Mutating a minibinder against a luciferase-like protein

The target is a luciferase-like domain-containing protein from Chloroflexota.

Target sequence: MLPLGFCLPTFGVRYVELRSAALAAESLGCDSLWVWDHYVSWNDPREAVLEGWTTLAGLAEATRSIRLGPLVANNTNRHPARLAKVAATLHELAAGRLELGLGAGGLAAEQIPFGIDQGDRASRTGRLEEALQIIPALWTGEPVDFAGQHYQLSGAIASPRLDTPPRIIVGGRSPALTRLAARYAGGLNLQWRFRDNFSQLLTILEATLADVGRSRADFDLSIYAYWHDLAEAPDATLETWANLGFNRAIVMMPLPLPIKALQRLLR

Starting binder sequence: MVTPEEFEKAEEEFKQAVKNAGSDLPEDLKEAVEEGEELLDILHMMNYWQEKLGKQVNEEQKAAYLQKVLNIKNAIKDYKEKTK

Every structure and effect described here comes from computer prediction, not measurement.

The binder's Asp41, in helix 2, forms a salt bridge with the target's Arg193. What does D41F do? The mutation is predicted to be tolerated, without gain, and the starting design stays. Phe41 lies against target Arg193 and Tyr226, the binder shifts, and its Glu38 replaces its Glu11 in pairing with that arginine. The gains and losses may cancel.

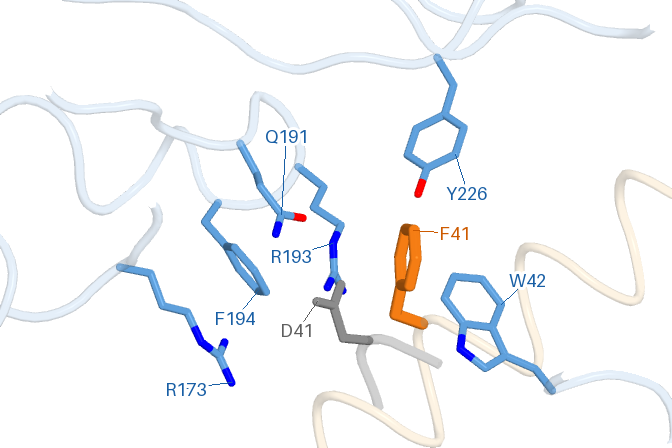
D41F, with the old side chain gray, the new one orange and target residues, including Arg193 and Tyr226, blue. Each close-up shows one of several predicted models, with close polar atoms joined by dashes; the description keeps to bonds found in a majority of the models.

His44, in the binder's helix 2, rests against target Arg193 and hydrogen-bonds to it. How does H44F fare? It brings a large predicted gain and becomes the best design so far. Phe44 touches both Arg193 and Tyr226 of the target, suggesting that a nonpolar ring suits this patch. New polar links may contribute too: binder Glu34 and Asp41 pair with target Arg124 and Arg173, respectively, and binder Tyr48 bonds to the backbone of target His228.

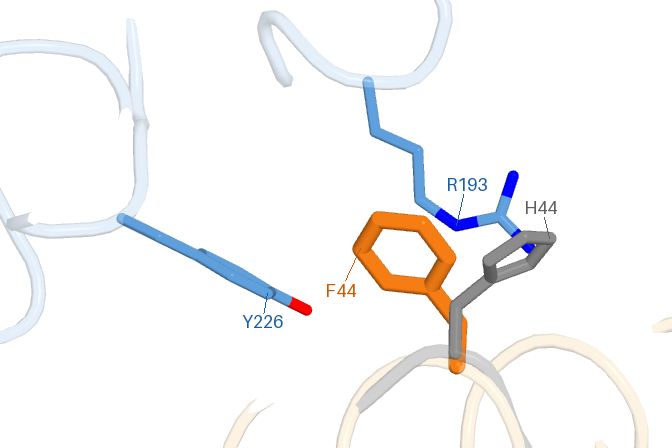
H44F beside target Arg193 and Tyr226.

The binder's Leu40, in the same helix, only grazes target Arg193. What follows from L40D? It is predicted to be very damaging and is dropped. The binder can no longer be placed reliably, so contacts cannot explain the result. Possibly the leucine supports the binder's own fold, or an already acidic stretch takes another charge poorly.

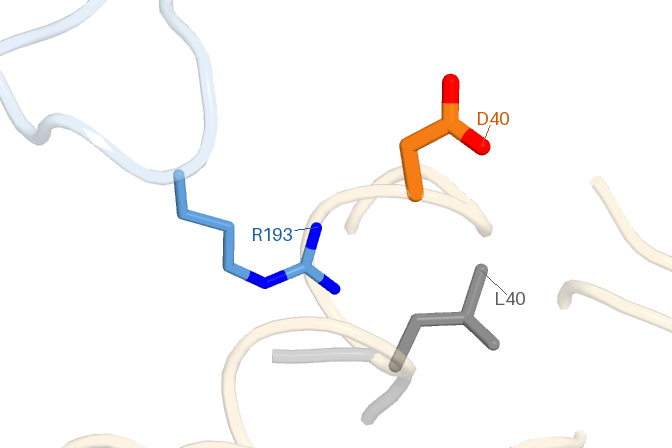
L40D, overlaid on the earlier design's pose, near target Arg193.

Binder Tyr48, also in helix 2, sits against target Tyr226, His228 and Met252, hydrogen-bonding to the backbone of Trp227 and His228 and to the latter's side chain. What happens with Y48F? This step is predicted to destabilize the complex greatly, so tyrosine stays. Phe48 keeps the ring's neighbors but makes none of the hydrogen bonds, which points to the missing hydroxyl as the cause.

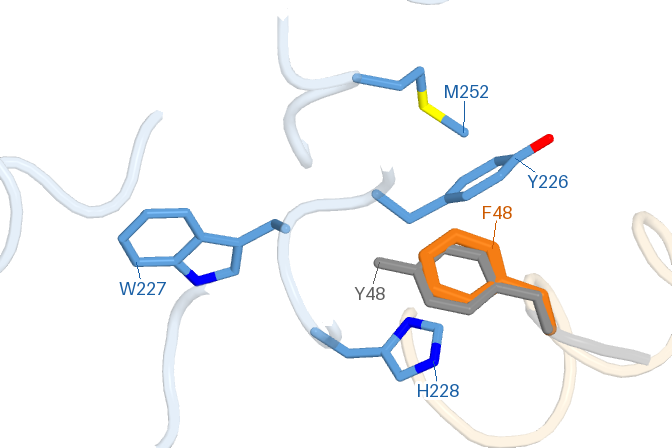
Y48F among target Tyr226, Trp227, His228 and Met252.

Further along helix 2, binder Leu53 leans on target Pro254. What is the effect of L53A? It is expected to hurt badly and is not kept. Ala53 has no lasting contact with the target, and other contacts lapse, including that of binder Phe44 with target Tyr226. The leucine's nonpolar bulk probably helps seat the whole helix.

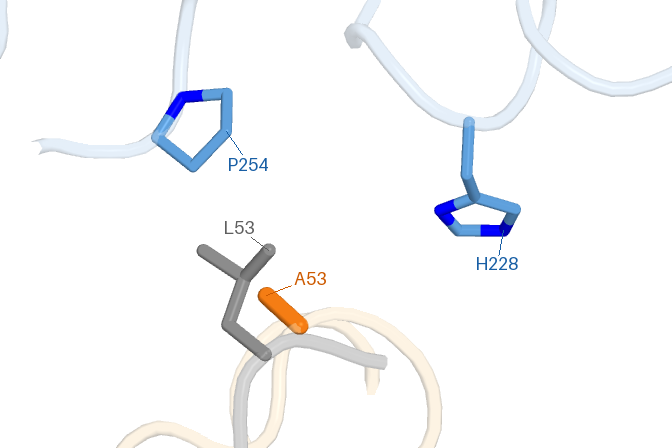
L53A with target His228 and Pro254.

The binder's Trp49, in helix 2, touches target Phe11, Trp36, Trp42 and Asn43. How does W49F compare? It is predicted to stabilize the complex and joins H44F in the best design so far. Phe49 gives up target Trp42 but adds Pro9 and Met252, so the smaller ring may fit this largely nonpolar site better. Meanwhile, binder Glu38 gains contacts with target Ala108 and Ala109, while binder Tyr65 loses its hydrogen bond to the backbone of target Trp42.

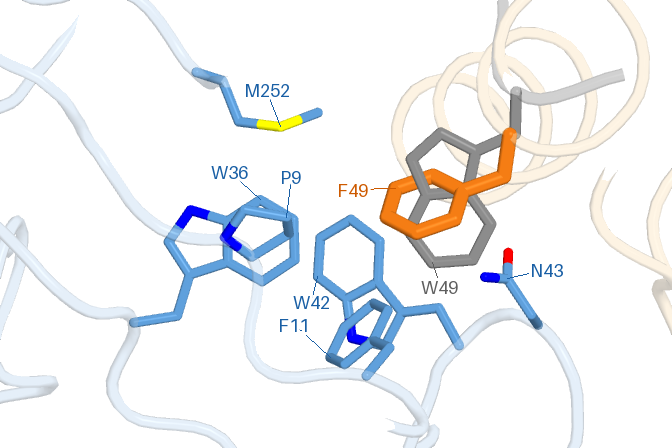
W49F among target Pro9, Phe11, Trp36, Trp42, Asn43 and Met252.

Glu38, in the binder's helix 2, now lies against target Leu107 and Ala108 and hydrogen-bonds to the backbone of Ala108 and Ala109. What does E38L bring? The result is a predicted loss, and glutamate is retained. Leu38 touches only target Leu107. Its side chain cannot accept hydrogen bonds from backbone amides, which likely explains the cost.

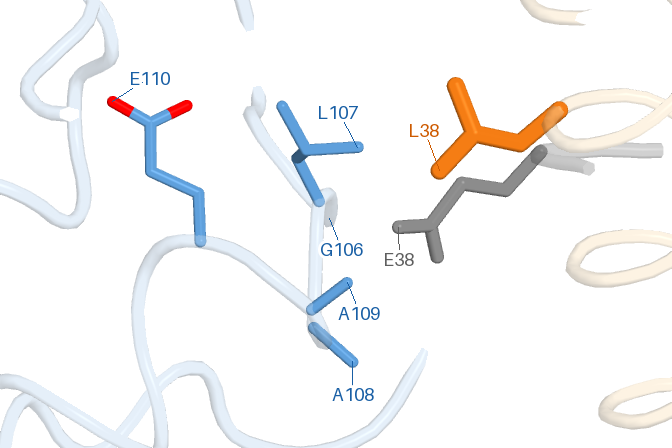
E38L beside the target stretch from Gly106 to Glu110.

A turn earlier, binder Glu34 touches target Arg121 and forms a salt bridge with Arg124. What comes of E34D? It is predicted to be neutral and is not adopted. Asp34 pairs with target Arg121 instead, so either acid can apparently find a partner here.

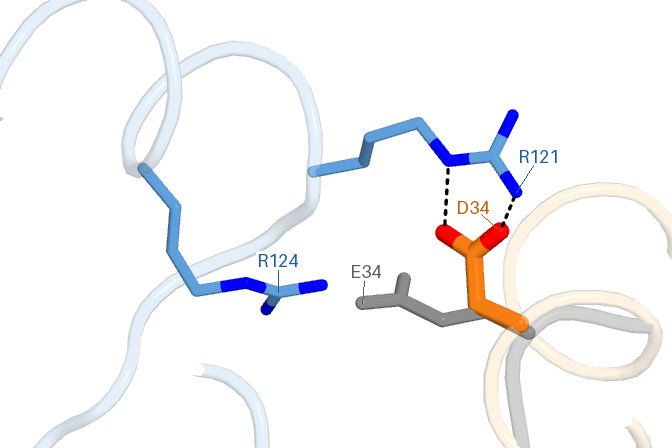
E34D with target Arg121 and Arg124.

In the best design so far, binder Tyr48 still contacts target Tyr226, His228 and Met252, with hydrogen bonds to His228. How does Y48D turn out? A large predicted loss rules it out. Asp48 forms a salt bridge with target Arg193 and touches Tyr226, but loses His228 and Met252. The new charge pair seems a poor substitute for the ring and its hydroxyl.

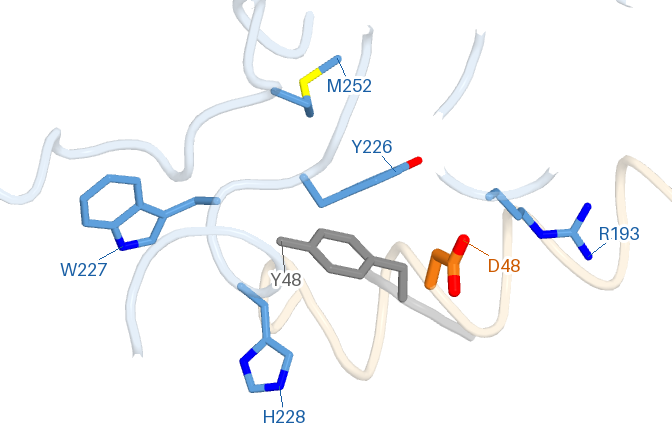
Y48D with target Arg193, Tyr226, His228 and Met252.

What if Y48R replaces that same tyrosine, bonded to target His228, with a long, positive side chain? This is predicted to be highly damaging and is discarded. Arg48 touches target Tyr226 and pairs with Asp229, but it too loses His228 and Met252. Reach alone appears insufficient.

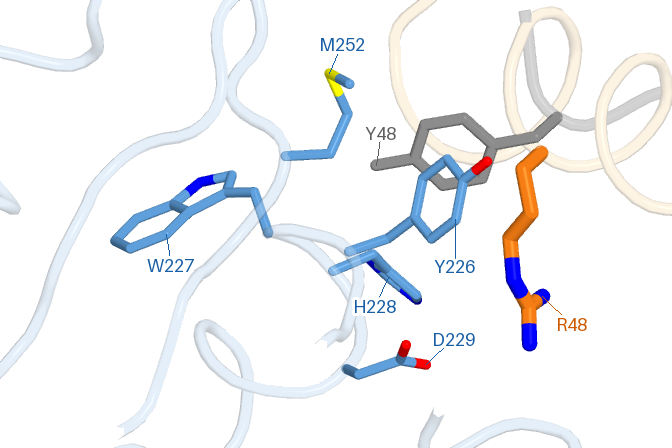
Y48R with target Tyr226, His228, Asp229 and Met252.

Asn58, in a binder loop, touches target Asp44 and shares a backbone-to-backbone hydrogen bond with target Asn43. What does N58Y change? Predicted stability is about the same, so asparagine stays. Tyr58 preserves those interactions and extends to target Pro45 and Arg46, but the added contact seems to be worth little.

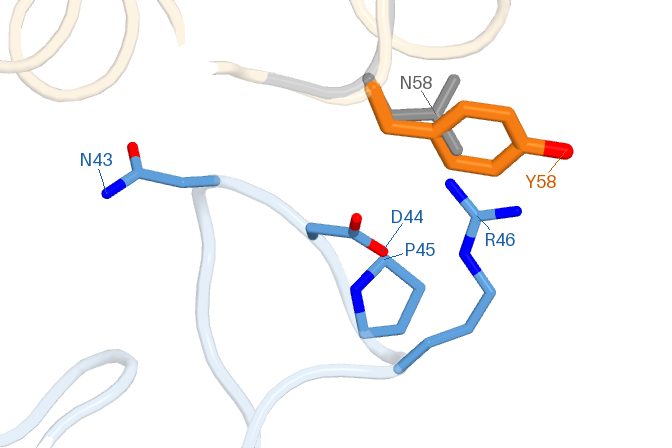
N58Y beside target Asn43, Asp44, Pro45 and Arg46.

With Phe49 now beside it, binder Tyr48 continues to hydrogen-bond to target His228. How does Y48F fare in this setting? Again it is predicted to destabilize the complex severely and is rejected. Phe48 still meets target Tyr226, His228 and Met252 without hydrogen bonding, strengthening the inference that the hydroxyl matters.

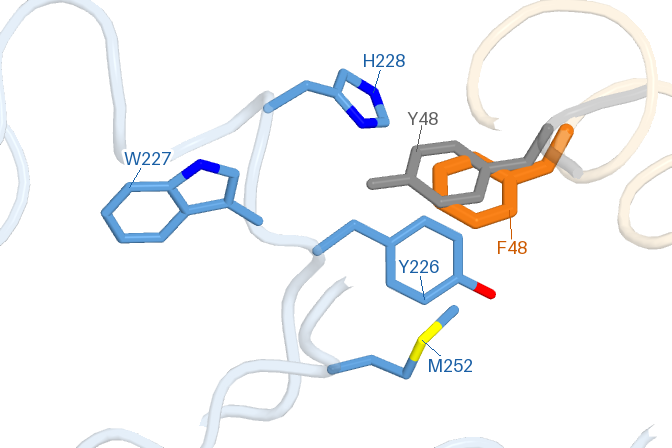
Y48F with target Tyr226, Trp227, His228 and Met252.

The binder's Tyr65, in helix 3, now just brushes target Ala109. What happens when Y65F removes its hydroxyl? The step is predicted to be tolerated, but is not carried forward. Phe65 makes no persistent target contact; presumably there is little to lose here.

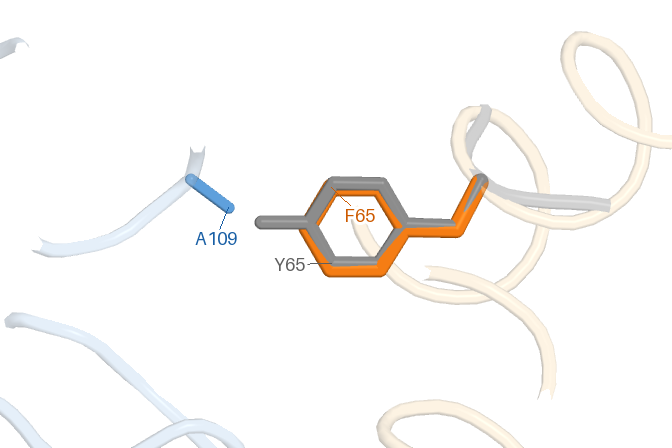
Y65F near target Ala109.

Binder Asn58 still touches target Asp44 and bonds to the backbone of Asn43. What does a positive charge, through N58K, do? It is expected neither to help nor to hurt, leaving the best design so far unchanged. Lys58 keeps both interactions without forming a salt bridge. Because the hydrogen bond uses backbone atoms, the side chain probably matters little.

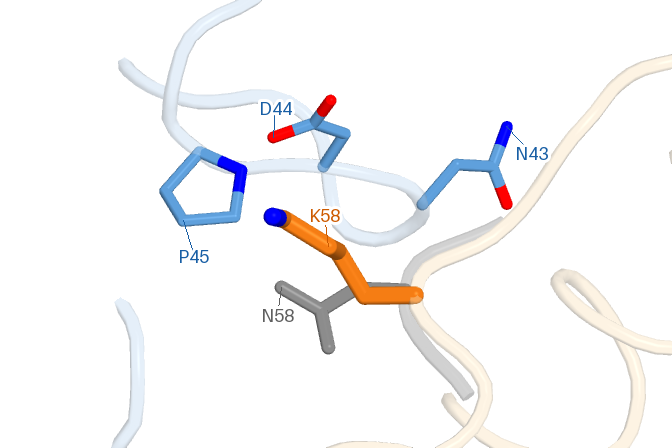
N58K beside target Asn43, Asp44 and Pro45.

The best design overall carries H44F and W49F, a large predicted gain over the start.

Final binder sequence: MVTPEEFEKAEEEFKQAVKNAGSDLPEDLKEAVEEGEELLDILFMMNYFQEKLGKQVNEEQKAAYLQKVLNIKNAIKDYKEKTK

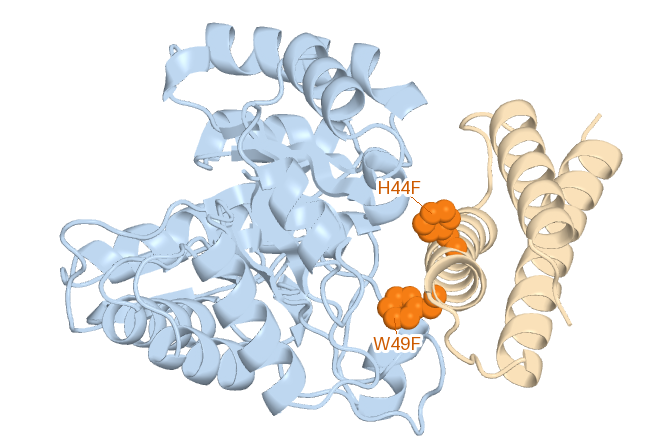
The final complex, with the target pale blue, the binder pale orange and the H44F and W49F side chains as orange spheres.

The predictions favor a binder whose helix 2 carries the interface. They prefer phenylalanine at 44, against target Arg193 and Tyr226, and phenylalanine over tryptophan at 49, near target Pro9, Phe11 and Trp36. They also favor keeping Tyr48 with its hydroxyl bonded to target His228, Leu53 against target Pro254, and Glu38 bonded to the backbone of target Ala108 and Ala109.

Binder positions 34, 41, 58 and 65 accept the substitutions tried, without predicted benefit. The changes to avoid are aspartate at 40, alanine at 53, leucine at 38, and any of the tested replacements for Tyr48, even those that offer a new salt bridge.